# Fitting a minibinder to Streptomyces Cse2

The surface in play on Cse2, a CRISPR-associated protein from Streptomyces, combines a helix near the start of the chain, a tyrosine-bearing loop and a neighbouring stretch with acidic side chains. A 67-residue, three-helix minibinder covers it, mainly with helices 1 and 3.

Target sequence: MEAAAAPVQYVAWLGSLVHTHQYGKLADLRRPATADSPTHYEARAFAPTEDHRALYRQVGFLFARYHAGRVKPHYGYGNMGRAIRSIGYDGARGPANPGAERLMMRILPARQIPWRHLQHAIERIRAGETTPPSWAELITDLTRWTDRGRPAPEKWGDAFYSRGRTASPTVRTNGATK

Starting binder: SEEDEIFARFMEIYSKLEELKDPKTVSKLLIAAIKKFRKENGVSEETYKKALKFMKDLIEDFEEAEQ

The two are predicted to dock like this:
Amino acid sequence: MEAAAAPVQYVAWLGSLVHTHQYGKLADLRRPATADSPTHYEARAFAPTEDHRALYRQVGFLFARYHAGRVKPHYGYGNMGRAIRSIGYDGARGPANPGAERLMMRILPARQIPWRHLQHAIERIRAGETTPPSWAELITDLTRWTDRGRPAPEKWGDAFYSRGRTASPTVRTNGATK
Amino acid sequence: SEEDEIFARFMEIYSKLEELKDPKTVSKLLIAAIKKFRKENGVSEETYKKALKFMKDLIEDFEEAEQ
């Protein structure tokens, strides 16, 4: 079997920490990177280059924060913009939620990966018990954060602002009436 | 680990299928892929059951995000 792409290998390992109840390792991932923990070295080994080690460590931190107190792995779905759209409550979610919109407005123009705001978003998503972003897609997006044309921030913005509306009141009529 | 590599492979298959935006179809295709992999590689019953649970966890997040 050929090796899967690095982001999916890493996320599969992160998920295994949850479903095999490796709570000590998850706690290690939530600690600052200054600790010489074997768990940090295990996590960094998944990065395809040294330049990606800090990014993999930080995503591992976000994953472990989301899974604090959880016993089932949540592999997530879609990009971060879609996940932040879920922040809030009925009648005031996503763009209708000032906190969610403020987070997006801090994240989208950031020239460097805005790790603090991403942590705030993940904590809000965890507190609201909604679906996190796909962790594998998050890694891929973040490795391209500084690419020209800013494809990752633009994709997140599109997801945050455009979901839930088609020209038809049957927004659930995706293709057929399913 | 070997299980992690198997799970990563199926996560890649899932990521390509999620654009269908139909959790039931994606679930059927993933199950078929897992069964084919088992026949071709002879994985243990325990590993097969873990792969099915992994697929269930993936689909649940998909379903929850789409509601």

All structures here are computed, and each verdict on binding is a prediction drawn from a modelled interface rather than a measurement. Every replacement is made in the binder, and each trial is compared with the reference, the best design up to that point.

## Trial 1: aspartate 4 to methionine, tyrosine 14 to leucine, aspartate 57 to glutamate

What happens when helices 1 and 3 change together?

Prediction: Binding is computed to be weaker, with no reliable pose. Originally, Asp4 and Tyr14 only graze the target, while Asp57 rests against the target's Tyr75. No single replacement can be blamed, and the starting design remains the reference.

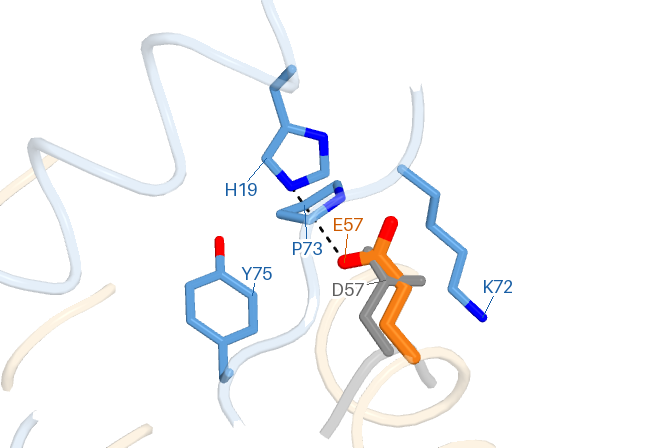
Aspartate 57 to glutamate near the target's Lys72, Pro73 and Tyr75, with the old side chain gray, the new one orange and target residues blue. These views use one predicted model apiece and draw its polar contacts as dashes; the description keeps to bonds found in a majority of the models.

## Trial 2: aspartate 4 to isoleucine

How does a branched hydrocarbon fare early in helix 1?

Prediction: Predicted affinity increases greatly. Aspartate hardly reaches the target's Ala12, Trp13 and Ser16, whereas isoleucine settles against Ala12 and Trp13. The binder's Met11 also gains contact with Ala12. This nonpolar patch probably suits a hydrocarbon better than a charge. The variant becomes the reference.

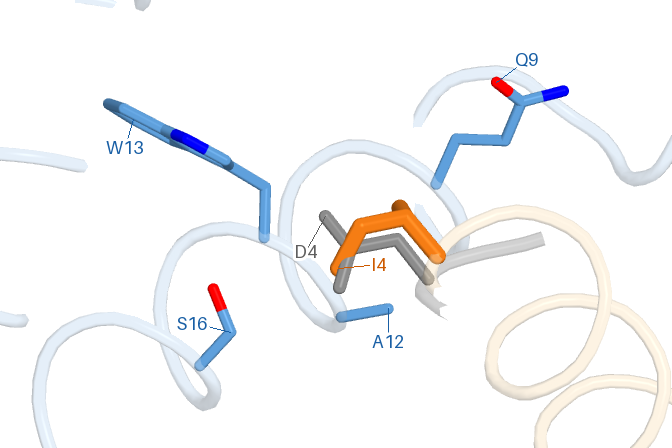
Aspartate 4 to isoleucine beside the target's Ala12, Trp13 and Ser16.

## Trial 3: phenylalanine 62 to glutamate

Can an acid stand in for this helix 3 ring?

Prediction: The modelled interaction gets much weaker, so the reference stays. Both side chains lie against the target's Tyr77, and the contacts alone explain little. Glutamate may cover the ring less well, or add unwelcome charge to an already acidic area.

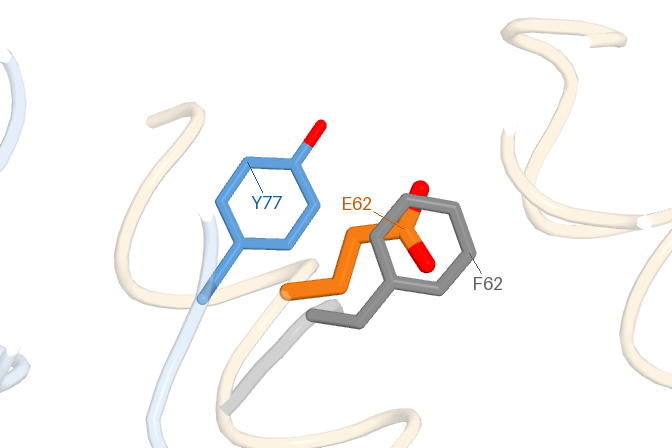
Phenylalanine 62 to glutamate beside the target's Tyr77.

## Trial 4: methionine 11 to leucine, phenylalanine 62 to arginine, glutamate 66 to leucine

What follows from changing the partners of the target's loop tyrosines?

Prediction: This variant is predicted to bind worse and is set aside. Leu11 keeps methionine's contacts with the target's Val8, Val11 and Ala12 but misses Tyr75. Arg62 and Leu66 both touch the target's Tyr77, though leucine cannot keep glutamate's hydrogen bond to it. Either loss could contribute.

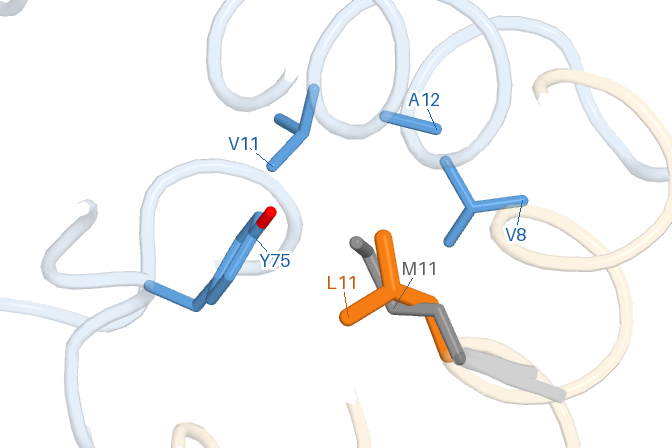
Methionine 11 to leucine among the target's Val8, Val11, Ala12 and Tyr75.

## Trial 5: alanine 8 to proline, methionine 11 to phenylalanine, phenylalanine 54 to aspartate

How do these nonpolar positions respond to new shapes and a charge?

Prediction: Predicted binding is far weaker, and the pose is uncertain. In the reference, which stands, Ala8 meets the target's Val8 and Gln9, while Met11 and Phe54 both contact its Tyr75. Proline may distort helix 1, phenylalanine may crowd its site, and aspartate removes a nonpolar ring.

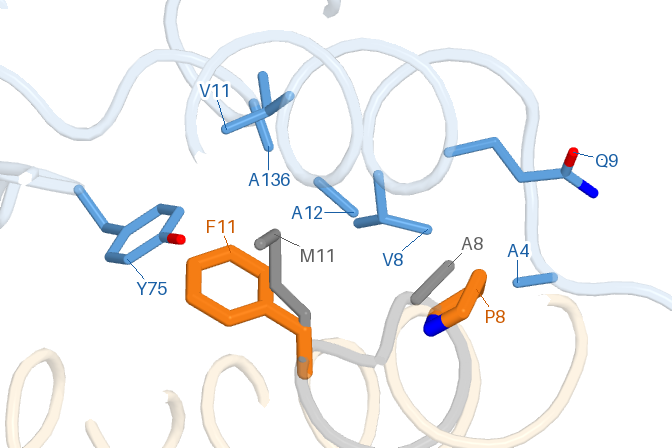
Methionine 11 to phenylalanine and alanine 8 to proline, overlaid on the reference pose near the target's Val8, Gln9 and Tyr75.

## Trial 6: isoleucine 4 to phenylalanine, phenylalanine 7 to tyrosine, aspartate 61 to glutamate

What do slightly larger side chains do here?

Prediction: Predicted affinity decreases sharply, with no dependable pose, and the trio is dropped. In the reference, Ile4 covers the target's Ala12 and Trp13, and Phe7 brushes its His19. Asp61 hydrogen-bonds to the target's His74 and the backbone of Tyr75 and Gly76. A longer acid might upset that geometry, but its effect is not isolated.

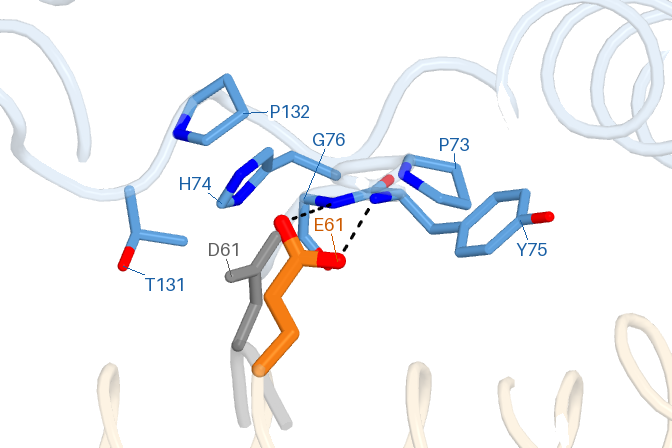
Aspartate 61 to glutamate beside the target's His74, Tyr75, Gly76 and Thr131.

## Trial 7: leucine 29 to isoleucine

Does reshaping a helix 2 side chain matter?

Prediction: Predicted binding is essentially unchanged, and the reference holds. Neither residue makes lasting contact with the target, although the binder's Asp61 loses its hydrogen bond to the target's Tyr75 backbone.

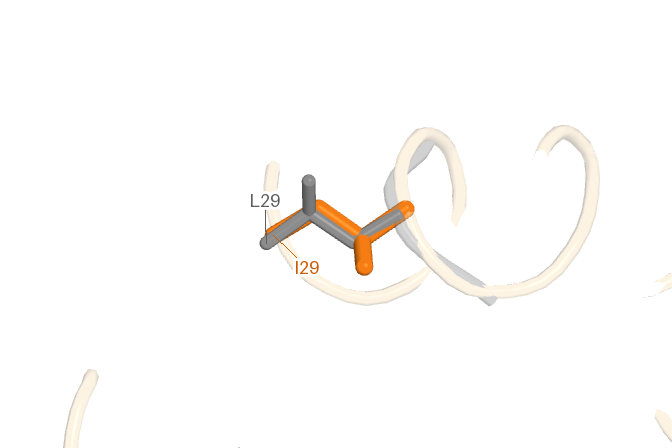
Leucine 29 to isoleucine, with no target residue close enough to draw.

## Trial 8: aspartate 61 to phenylalanine

What does an aromatic ring do against the target's loop?

Prediction: The replacement is computed to be highly unfavorable and yields no trustworthy pose. Phenylalanine is bulky and cannot make aspartate's hydrogen bonds to the target's His74, Tyr75 and Gly76. Together with trial 6, this suggests the site needs a short polar group. Asp61 stays.

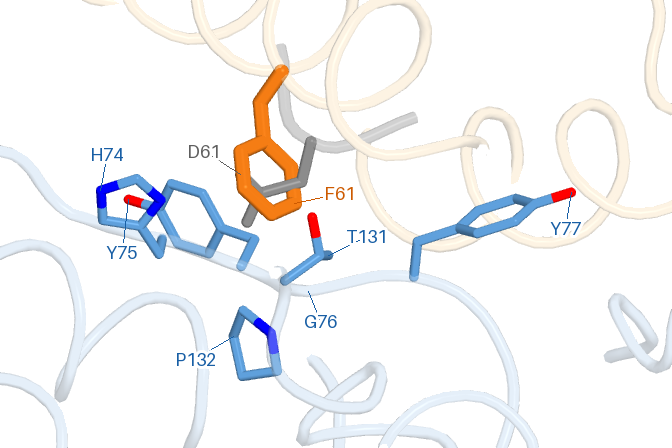
Aspartate 61 to phenylalanine, overlaid on the reference pose near the target's His74, Tyr75 and Gly76.

## Trial 9: glutamate 18 to lysine, phenylalanine 62 to arginine, glutamate 64 to lysine

How does the interface respond to added positive charge?

Prediction: The modelled interaction gets stronger. Lys18 keeps glutamate's contact with the target's Tyr77 and adds a salt bridge to its Glu137. Arg62 takes over phenylalanine's place against Tyr77. Where Glu64 skimmed the target's Thr131, Lys64 hydrogen-bonds to the backbone of its Glu129. Charge complementarity is a plausible reason, though the credit cannot be divided. All three enter the new reference.

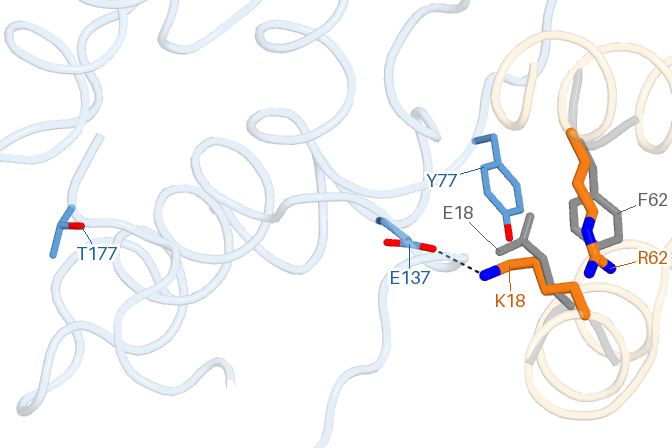
Glutamate 18 to lysine and phenylalanine 62 to arginine near the target's Tyr77 and Glu137.

## Trial 10: threonine 47 to isoleucine, glutamate 66 to leucine, glutamine 67 to alanine

What if helix 3 and the tail become less polar?

Prediction: The design is predicted to bind much worse and is not kept. Positions 47 and 67 have no persistent target contact before or after. Leu66 trades a hydrogen bond with the target's Tyr77 for simple packing, and the binder's Phe7 and Met11 also lose contacts.

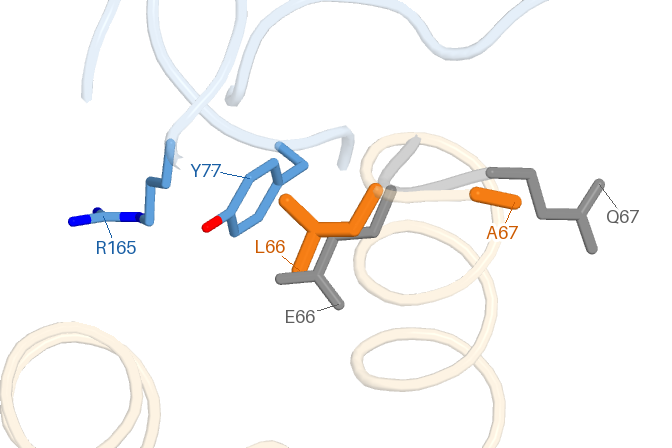
Glutamate 66 to leucine and glutamine 67 to alanine, with the target's Tyr77 and Arg165.

## Trial 11: glutamate 12 to alanine

What does trimming this helix 1 side chain do?

Prediction: Predicted affinity decreases steeply, so Glu12 stays. Glutamate lies along the target's Ala4 and Val8 and hydrogen-bonds to the backbone of its Ala5. Alanine keeps none of this, suggesting that both reach and a polar tip matter.

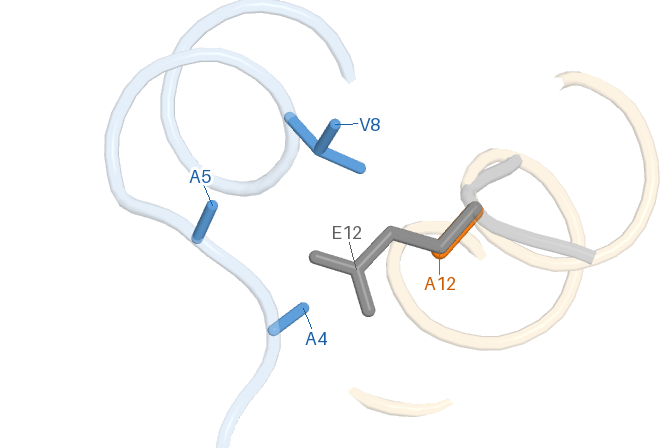
Glutamate 12 to alanine beside the target's Ala4, Ala5 and Val8.

## Trial 12: phenylalanine 7 to arginine, arginine 62 to tyrosine, lysine 64 to glutamine

What comes of redistributing rings and charges?

Prediction: Predicted binding is much weaker, leaving the reference in place. Arg7 keeps phenylalanine's contact with the target's His19 and adds a hydrogen bond, while Tyr62 still meets the target's Tyr77. Gln64, however, loses the bond to the target's Glu129 backbone. Removing positive charge from helix 3 may outweigh the gain.

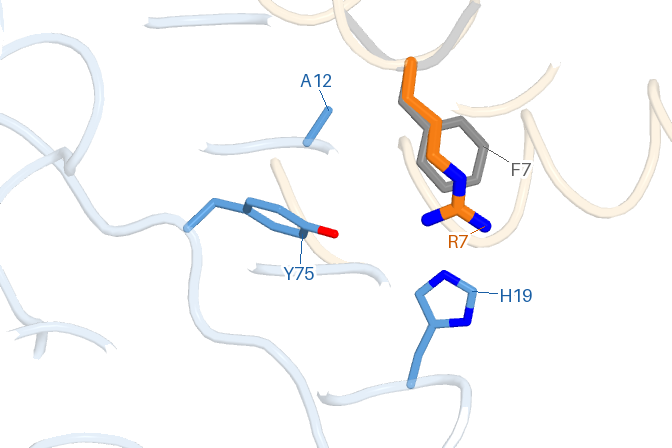
Phenylalanine 7 to arginine near the target's Ala12, His19 and Tyr75.

## Trial 13: methionine 11 to threonine, glutamate 12 to glutamine, lysine 64 to serine

How do neutral polar residues perform here?

Prediction: The combination is computed to be very unfavorable and is discarded. Of the reference's contacts at these positions, Thr11 retains only the target's Val8, and Gln12 only its Ala4. The hydrogen bonds to the target's Ala5 and Glu129 backbones disappear. The cost may be spread across these losses.

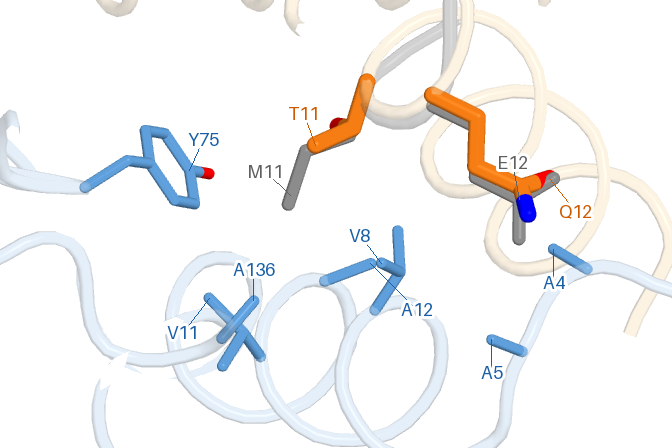
Methionine 11 to threonine and glutamate 12 to glutamine near the target's Ala4, Ala5, Val8 and Tyr75.

## Trial 14: glutamate 66 to leucine

What does this replacement do alone?

Prediction: The modelled interaction gets far weaker, and Glu66 is retained. Leucine touches the target's Tyr77 but cannot hydrogen-bond to it, so packing seems a poor substitute for the carboxylate. This replacement could account for much of trial 10's result.

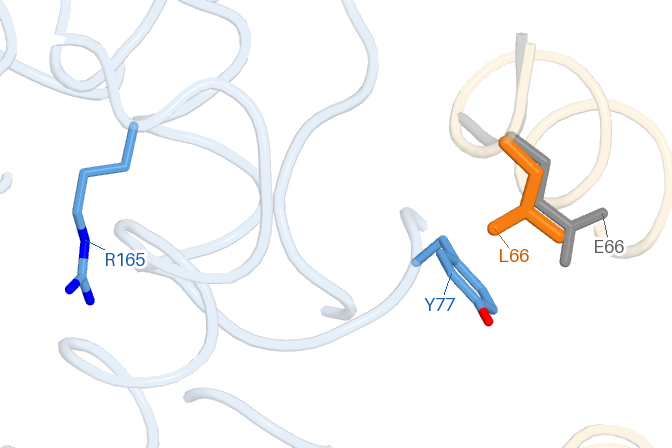
Glutamate 66 to leucine, with the target's Tyr77 and Arg165.

## Trial 15: phenylalanine 7 to methionine, aspartate 57 to leucine, glutamate 66 to glutamine

What happens when two acids turn neutral and a ring becomes a chain?

Prediction: Predicted affinity decreases greatly, and the reference is unchanged. Met7 largely loses phenylalanine's contact with the target's His19. Leu57 adds the target's Pro73 to aspartate's contacts with Lys72 and Tyr75, and Gln66 preserves the hydrogen bond to the target's Tyr77. These modest shifts do not readily explain the drop.

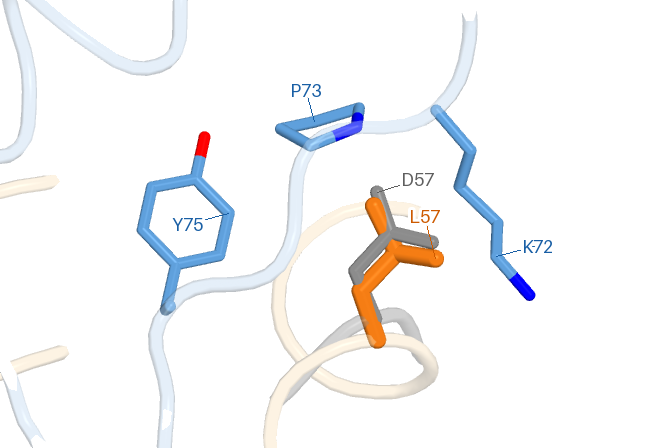
Aspartate 57 to leucine beside the target's Lys72, Pro73 and Tyr75.

## Trial 16: phenylalanine 7 to threonine, glutamate 12 to methionine, alanine 65 to glutamine

How does the interface take this mix of sizes and polarities?

Prediction: The variant is predicted to bind far worse, with no convincing pose, and is left behind. Thr7 removes the ring that meets the target's His19, and Met12 lacks glutamate's hydrogen-bonding tip. Ala65 sits among the target's Tyr77, Arg82 and Thr131, where glutamine may not fit.

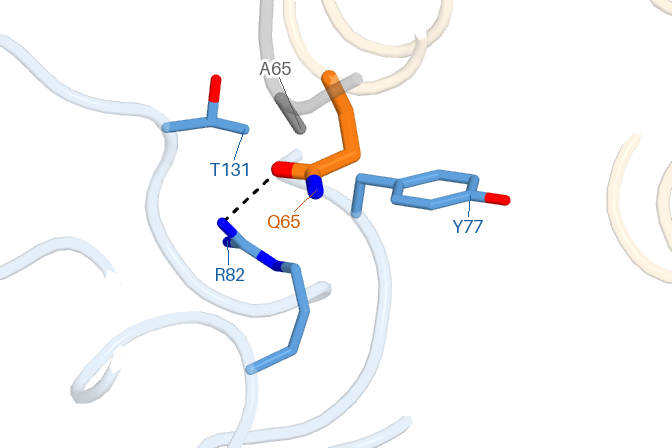
Alanine 65 to glutamine among the target's Tyr77, Arg82 and Thr131.

## Trial 17: serine 15 to glutamate

What does a longer, charged residue do midway along helix 1?

Prediction: Predicted binding stays about level, so the reference is kept. Serine makes no lasting contact. Glutamate hydrogen-bonds to the target's Ser134 but also approaches its Glu137, and the attraction and repulsion may cancel.

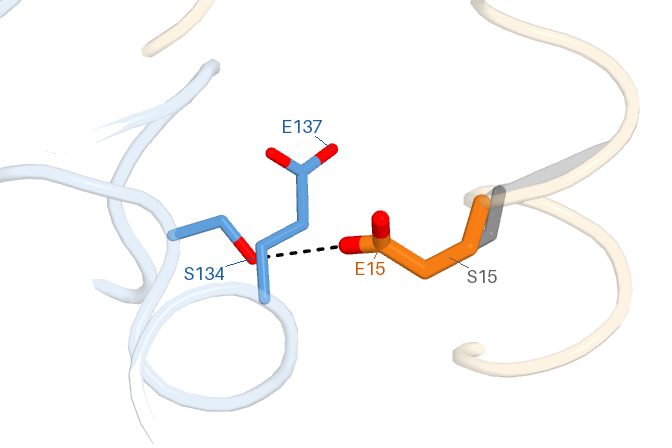
Serine 15 to glutamate near the target's Ser134 and Glu137.

## What the predictions favor

The best design comes from trial 9 and carries aspartate 4 to isoleucine, glutamate 18 to lysine, phenylalanine 62 to arginine and glutamate 64 to lysine. Its modelled interface is confident, and it is predicted to bind far better than the start.

Final binder: SEEIEIFARFMEIYSKLKELKDPKTVSKLLIAAIKKFRKENGVSEETYKKALKFMKDLIEDREKAEQ

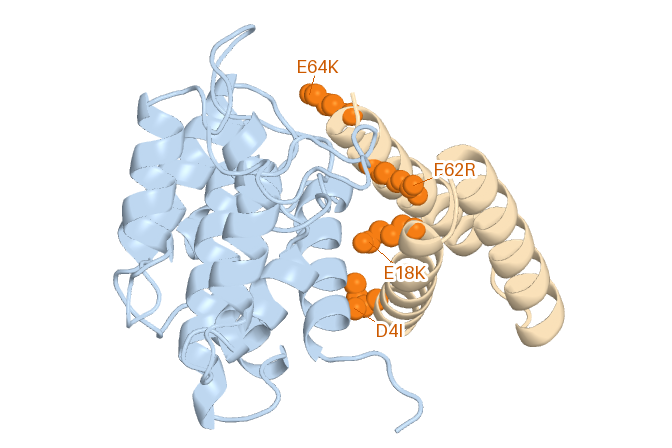
The final complex, with the target pale blue, the binder pale orange and side chains that differ from the start as orange spheres.

Along the target's first helix, the predictions favor isoleucine at binder position 4 against Trp13, and glutamate at 12 reaching the Ala5 backbone. Phe7, Ala8 and Met11 complete this face of the binder, though they were only changed in combinations.

At the target's loop, the binder's short Asp61 supplies hydrogen bonds, while Met11, Phe54 and Leu58 surround the target's Tyr75. Around the target's Tyr77, Glu129 and Glu137, the predictions favor Glu66 as a hydrogen-bond partner and the binder's Lys18, Arg62 and Lys64 as a positively charged set.

The clearest things to avoid in the binder are an acid at 4 or 62, a bulky ring at 61, and hydrocarbon side chains that give up the hydrogen bonds at 12 and 66.